A phenylalanine on a strand of the target, a bacterial DUF4123 domain-containing protein, lay where CDR1 and CDR2 of the starting nanobody met. Arginines and aliphatic side chains surrounded it. All structures and changes in binding described here were computed, not measured.

Target: MHDAVERVLWSAGSQSQSKVFVILDSARDDIIYPRLAESDAQKGSLLIGDQARELAAVAPYLVELDQEDPFTQWLLDQGWGKSWGIFAESEATFIELRHHLRSFLRVGDENGKTLFFRYYDPRVIRVFFPICDSAQLRTMFGPVKQYFVEGEEGKTLIQYSMRDNKLVQNIIQL

Starting nanobody: QVQLVESGGGLVQVGGSLRLSCVVSGSISFRILEGWYRQAPGKRREMVADIDSLGLTSYAGSVKGRFTISRDNAKKTSYLQMNNVKPEDTGVYYCRLISEGLYWGQGTQVTVSS

Here is the predicted structure of the unmutated complex.
Amino acid sequence: MHDAVERVLWSAGSQSQSKVFVILDSARDDIIYPRLAESDAQKGSLLIGDQARELAAVAPYLVELDQEDPFTQWLLDQGWGKSWGIFAESEATFIELRHHLRSFLRVGDENGKTLFFRYYDPRVIRVFFPICDSAQLRTMFGPVKQYFVEGEEGKTLIQYSMRDNKLVQNIIQL
Amino acid sequence: QVQLVESGGGLVQVGGSLRLSCVVSGSISFRILEGWYRQAPGKRREMVADIDSLGLTSYAGSVKGRFTISRDNAKKTSYLQMNNVKPEDTGVYYCRLISEGLYWGQGTQVTVSS
């Protein structure tokens, strides 16, 4: 029962042709991938090639959400507060947004070692966004208008956006 | 070939402690997620704890505050420290690694007795 979350994600009186997406982490629970695979929602792994096949059951997935879809209701009922993923609002096409969201899955550390960046984990993004400089924010947002992230234990909803090259954060008690 | 081997399971009394180890053999370029799962008889396997490539940890609510996951990169080993164990912690504990592929260990039995 997350009517407040739904209202924020699909805010009444939307002024744009934005769509709502989830970046869904199938690695968080074994029930996620089977339910996603059987749904009619438009979806795609953020991995590619052989890795996408080998890791299908634990991959991060971009999913376009329809508010009325049973999958969406199931996701909010079962996943909120359990770090299953983060949400995004964007006017980009699914393909454009998937390309964007893939572009920072891998990052380099100061020694040149490649690390996998699990930005779609609410715990990761809550720590990362507040310490971003403006260039990092522009990289993360790109075509994304807002990110929506659960707070600790799902007690809050955090809206992240960018204004004047700075992070804007709005915290909603649920 | 990447293999995961758990050790450290066994019988432990209620309120006691146990440390599980998971050694990764073979070559890994990077890690997406490492974790521990458990399965009690007749129940589905559940996440217990995990640690990502940046070192951030997460825990199931039923073990938060009692269990700690850690990693020693030099030894290619992850640990699950289980403190103040309860009867409901009984089960087979598996380590899992998501990297170039998805790898599971064979499991180690933990039995909590009163």

Numbering runs sequentially along each chain, and residues are the binder's unless marked as the target's. Each variant was built on the incumbent, the best design up to that point.

## Variant 1

R31F and L33R altered CDR1, where R31 had grazed target F116 and L33 had rested on target R118. The predicted outcome for target engagement was a large loss. R33 paired with target D25 but sat close to the positive target R118, and hydrogen bonds from Y37, T57 and S58 disappeared. Charge repulsion may have contributed.

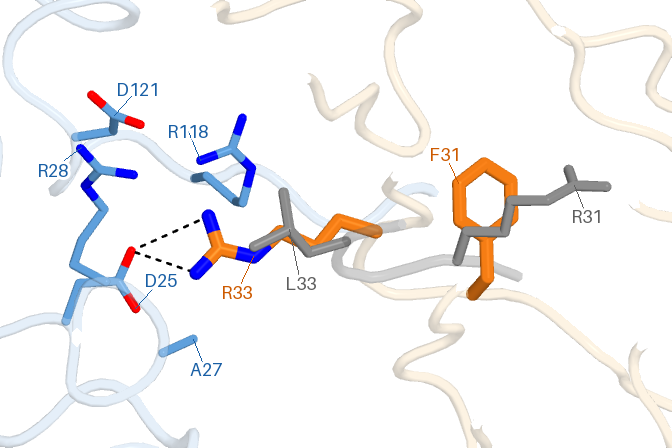
L33R and R31F near target D25 and R118, with old side chains gray, new ones orange and target residues blue. The close-ups each come from a single predicted structure, whose polar contacts are dashed; a bond that most other predictions lack is treated as absent in the text.

## Variant 2

I32W in CDR1 came with S53M and T57E in CDR2. I32 had contacted target F116, S53 had hydrogen-bonded to that residue's backbone, and the T57 backbone to target R123. The modelled interaction was weakened. W32 reached target L47, L55 and P60, but both hydrogen bonds went, as did one from S58. Added bulk apparently did not compensate.

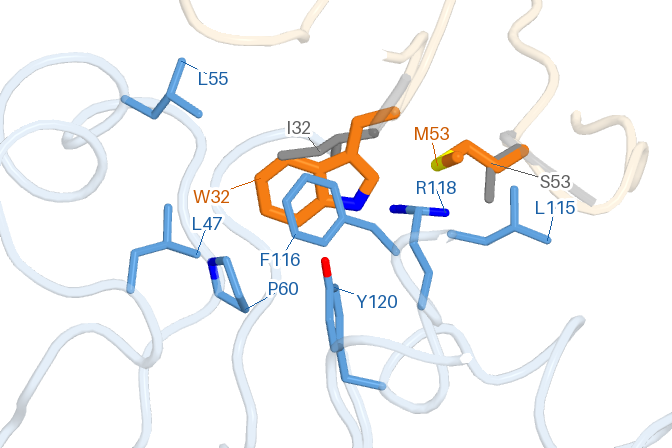
I32W and S53M with target L47, L55, P60 and F116.

## Variant 3

L33S and T57K changed residues touching target R118 and R123, while E100R changed a CDR3 residue skimming target Q51 and E54. The binder ended up with much worse predicted binding. No reliable pose emerged, though added positive charge plausibly suited this arginine-rich site poorly.

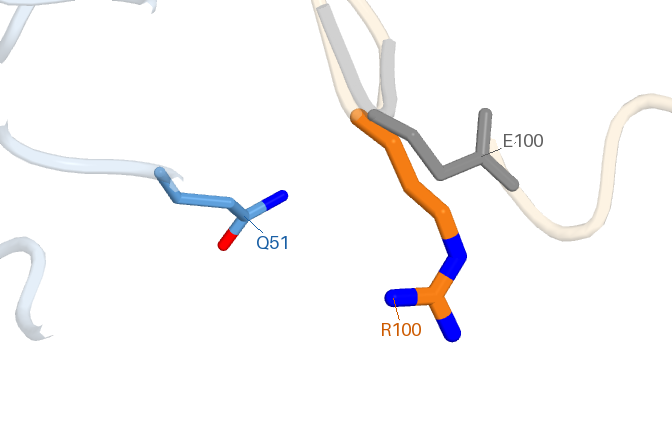
E100R beside target Q51.

## Variant 4

F30E replaced a CDR1 ring lying on target R106 and F116, and L54F enlarged a CDR2 residue touching target L115. In predicted binding, the pair was an improvement and became the incumbent. E30 formed a salt bridge with target R106 and a hydrogen bond with target Q51, while F54 spread across target V107, L115 and F117. The S99 backbone also bonded to target Q51, although Y37, T57 and S58 lost hydrogen bonds. Charge pairing and fuller hydrophobic packing could each explain the gain.

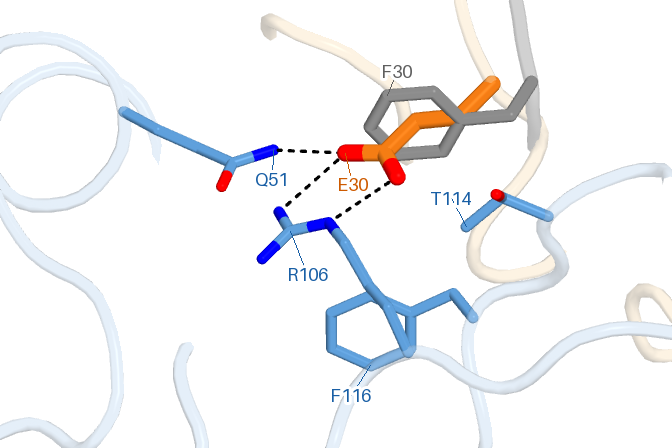
F30E with target Q51, R106 and F116.

## Variant 5

E30V and F54Y changed the glutamate at target R106 and Q51 and the ring on target V107, L115 and F117. The computed outcome was a heavy loss. V30 barely reached the target, and Y54 no longer touched target V107. Losing the salt bridge and bringing a hydroxyl to a nonpolar patch were both plausible costs.

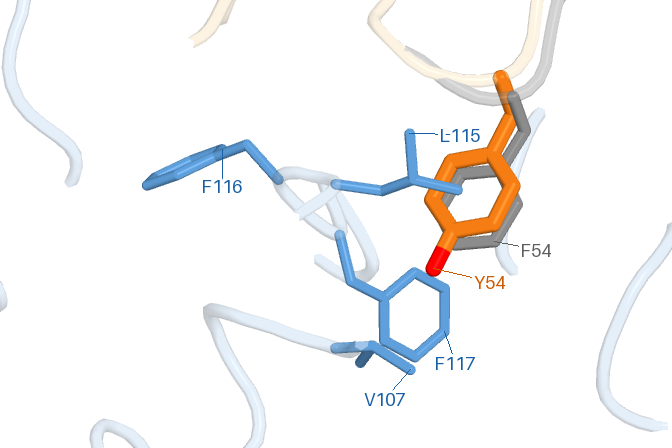
F54Y with target V107, L115 and F117.

## Variant 6

I32R replaced a contact with target F116, and S99N changed the CDR3 residue whose backbone bonded to target Q51. The predicted interaction was greatly weakened. R32 took over bonding to target Q51 from E30 and N99, but approached target R106, probably bringing repulsion.

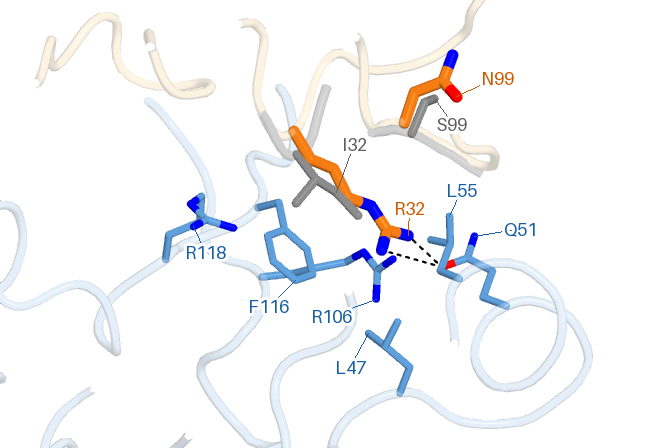
I32R and S99N with target Q51, R106 and F116.

## Variant 7

I32F, D50L and G101S came together. I32 had touched target F116, D50 in CDR2 had paired with target R28 and R123, and G101 in CDR3 had brushed target E54 and L55. The binder was predicted to bind far worse and had no dependable pose. Removing an acid from between arginines was one possible cause.

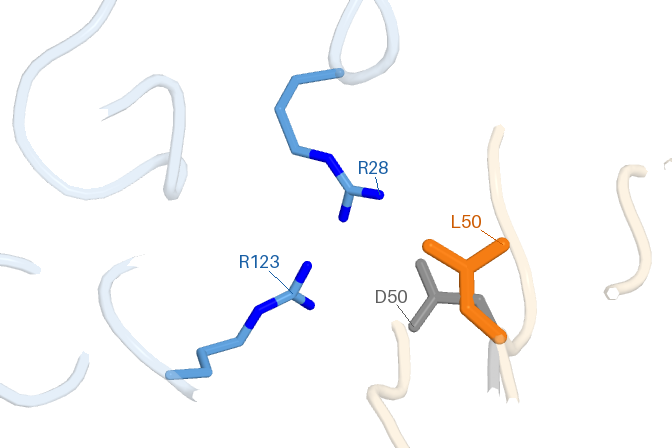
D50L, laid onto the earlier design's pose, with target R28 and R123.

## Variant 8

I32L rearranged the side chain on target F116, and D52S removed a CDR2 acid at the fringe of target R118 and V124. In modelled binding, this was a long step backward. L32 still met target F116, while S52 held no lasting contact. These small changes did not explain so large a drop.

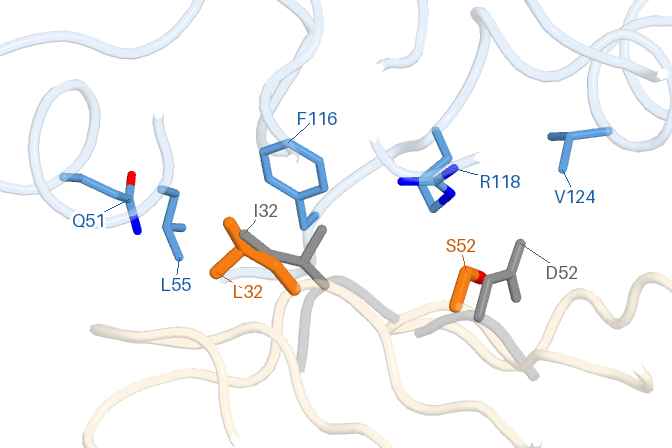
I32L and D52S with target F116, R118 and V124.

## Variant 9

S99R and L102F enlarged CDR3 residues that had engaged target Q51 and V58, respectively. The predicted outcome was a large loss. The placement became uncertain, so crowding could only be suspected.

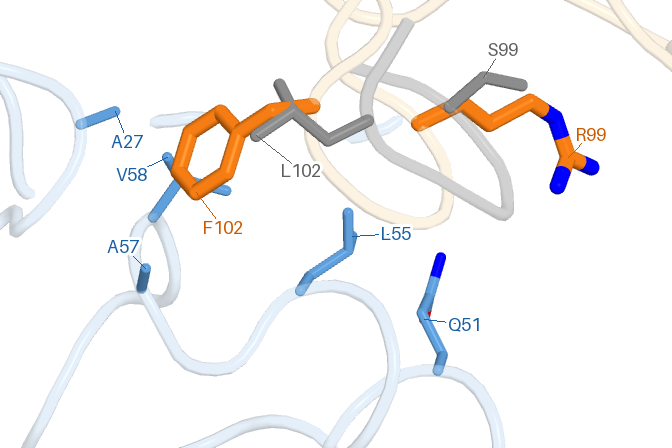
S99R and L102F, laid onto the earlier design's pose, with target Q51 and V58.

## Variant 10

F54Y, at the ring on target V107, L115 and F117, was paired with L56N, at a CDR2 leucine on target V124. The computed interaction was weakened. Y54 again missed target V107, while N56 stayed on target V124. Both substitutions put polar groups against hydrophobic surface, a likely penalty.

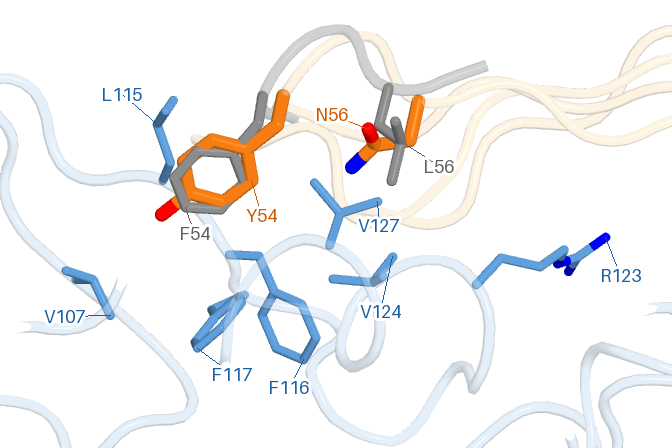
F54Y and L56N with target V107, L115, F117 and V124.

## Variant 11

E30F, L33E and S53Q changed the partners of target R106 and Q51, of target R118, and of target L115 and F116, respectively. The binder ended up with far poorer predicted binding. E33 gained salt bridges to target R28 and R118, and Q53 kept the serine's contacts. However, F30 offered only packing, and S99 lost its bond to target Q51. New charge pairs seemingly could not offset these losses.

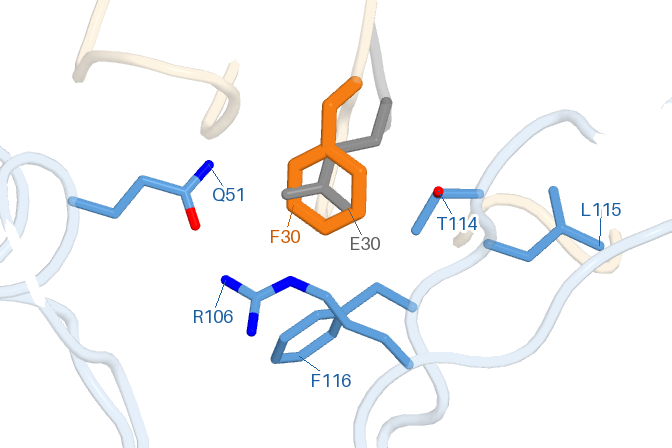
E30F with target Q51, R106 and F116.

## Variant 12

F54Y and L56Y altered the contacts with target V107, L115, F117 and V124, while L102P replaced the leucine on target V58. In predicted binding, this fell far behind the incumbent. Y54 kept its partners this time, and Y56 added target V127. P102 shifted to target L55 and S99 lost its hydrogen bond, suggesting that proline distorted CDR3.

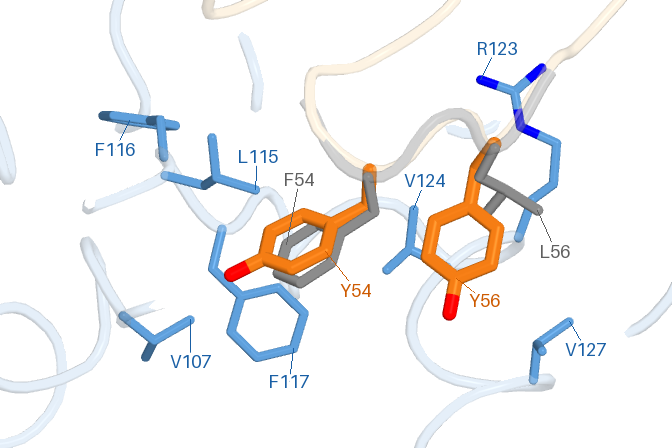
F54Y and L56Y with target V107, F117, V124 and V127.

## Variant 13

E30Y and F54N replaced the acid at target R106 and Q51 and the ring on target V107, L115 and F117. The modelled outcome was a severe loss. Y30 hydrogen-bonded to the glutamate's former partners but lacked its charge, and N54 made no stable contact. Vacating the hydrophobic patch probably hurt.

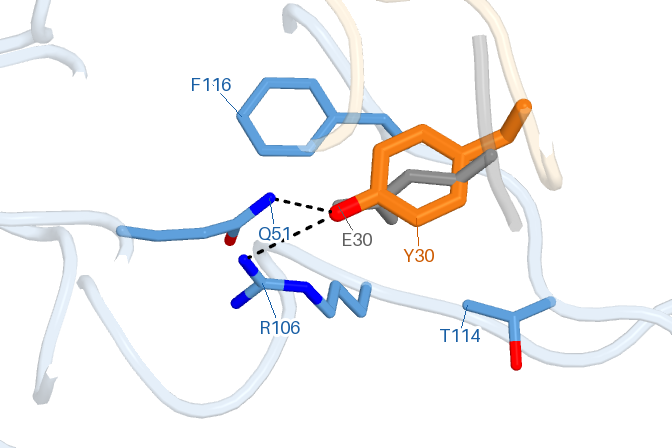
E30Y with target Q51, R106 and F116.

## Variant 14

S58R changed a CDR2 serine bonded to target R123, G101D a glycine near target E54 and L55, and L102V the contact with target V58. The predicted interaction was sharply weakened, with no trustworthy pose. Both new charges may have faced like charges on the target.

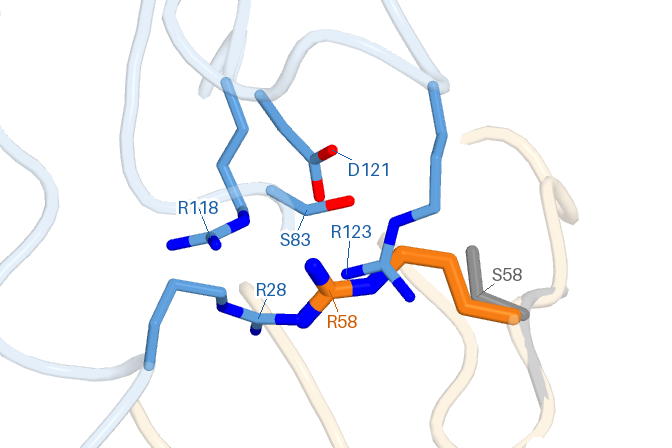
S58R, laid onto the earlier design's pose, with target R28 and R123.

## Variant 15

R96F, I98L and L102A reshaped CDR3. R96 had skirted target A27 and V58, I98 had covered target L55 and V58, and L102 had touched target V58. The binder was expected to bind much worse. F96 found no steady partner, L98 lost target L55, and A102 lost target V58. Thinner hydrophobic packing was the likely cost.

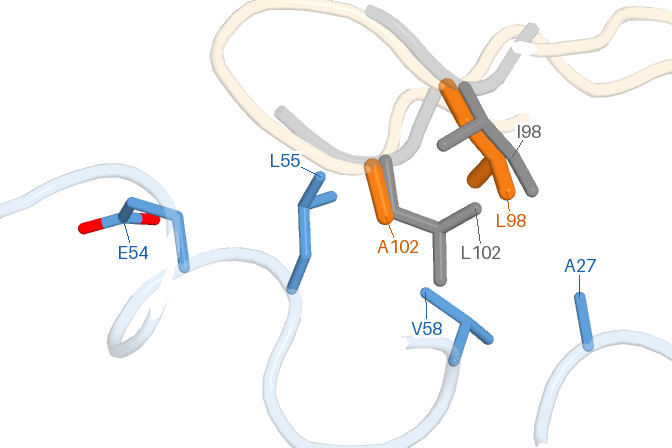
I98L and L102A with target L55 and V58.

## Variant 16

S53A, Y59T and G101K came together. S53 had touched target L115 and bonded to the target F116 backbone, Y59 in CDR2 had no steady contact, and G101 had grazed target E54 and L55. In predicted binding, this was an improvement and became the incumbent. A53 kept only the packing, T59 stayed unengaged, and K101 lay against target E54. The T57 backbone regained its bond to target R123. Lysine beside an acid may have helped, but no substitution was isolated.

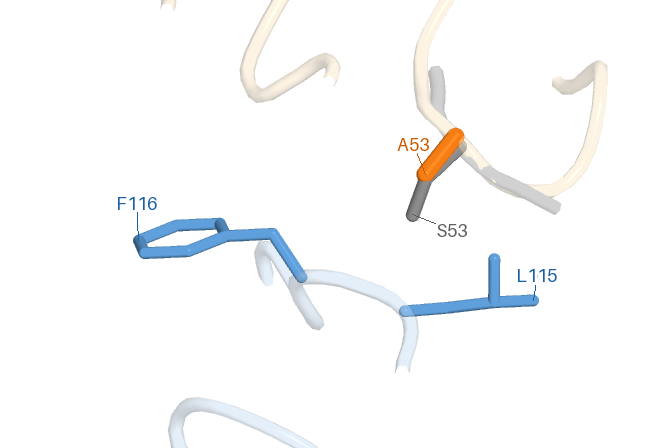
S53A with target L115 and F116.

## Variant 17

E30F, L33S and F54L changed the partners of target R106, of target R118, and of target V107, L115 and F117. The computed outcome was a large loss. F30 touched only target Q51, S33 hardly reached target R118, and L54 lost target V107. New salt bridges from R45 and D50 apparently did not make up for this.

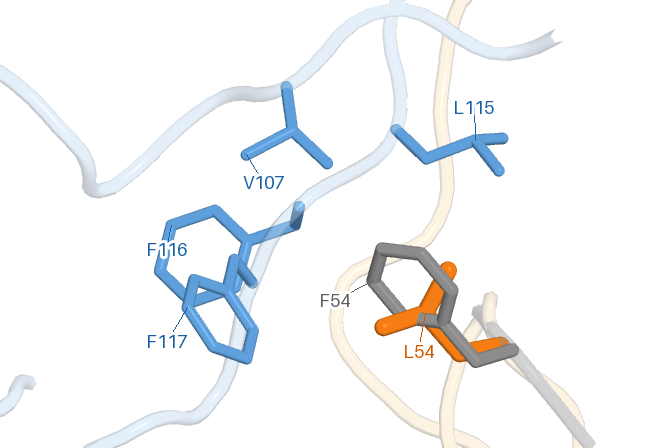
F54L with target V107, L115 and F117.

## Variant 18

E30I and D50W removed the acids paired with target R106 and R28, and L33H changed the contact with target R118. The modelled interaction was greatly weakened. I30 settled on target F116, H33 stayed on target R118, and W50 lay against target D121 and R123. Trading salt bridges for packing probably contributed.

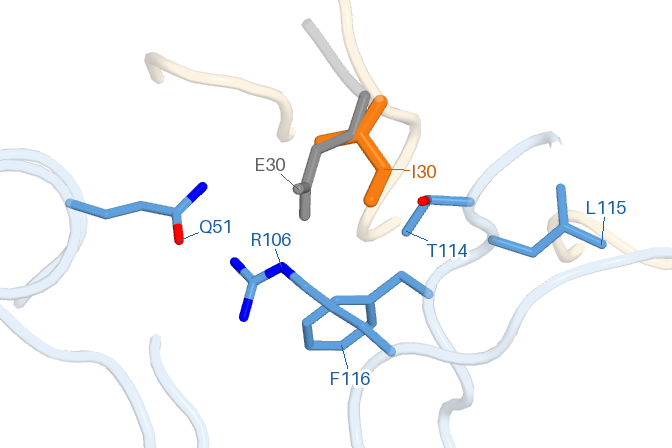
E30I with target R106 and F116.

## What the target favored

Variant 16 was the best design, carrying F30E, S53A, L54F, Y59T and G101K. Its modelled interface was confident, and its predicted binding was far better than at the start.

Final nanobody: QVQLVESGGGLVQVGGSLRLSCVVSGSISERILEGWYRQAPGKRREMVADIDAFGLTSTAGSVKGRFTISRDNAKKTSYLQMNNVKPEDTGVYYCRLISEKLYWGQGTQVTVSS

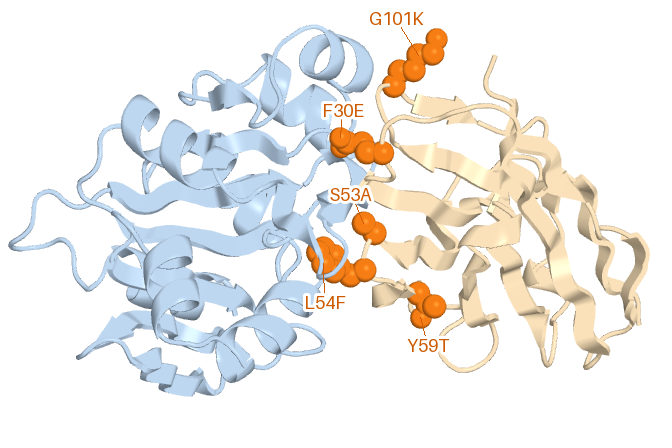
The final complex, with the target pale blue, the binder pale orange and side chains that differ from the start as orange spheres.

Substitutions always came in groups, so preferences at single positions remained inferences. The predictions favored acids facing the target's arginines, with E30 at target R106 and D50 at target R28. Positive side chains fitted near target acids: K101 at target E54, and framework R44 and K64 at target D29/D30 and E152.

Between these charges, the predictions favored hydrophobic packing: F54 on target V107, L115 and F117, a small A53 on target L115, and L56 on target V124. Aliphatic side chains also suited I32 on target F116, L33 on target R118, and I98 and L102 around target V58. The T57 and S99 backbones supplied hydrogen bonds to target R123 and Q51.

The predictions argued against removing the acids at 30 and 50, placing arginine at 32, 33 or 58, making 54 or 56 more polar, and disturbing the packing at 98 and 102.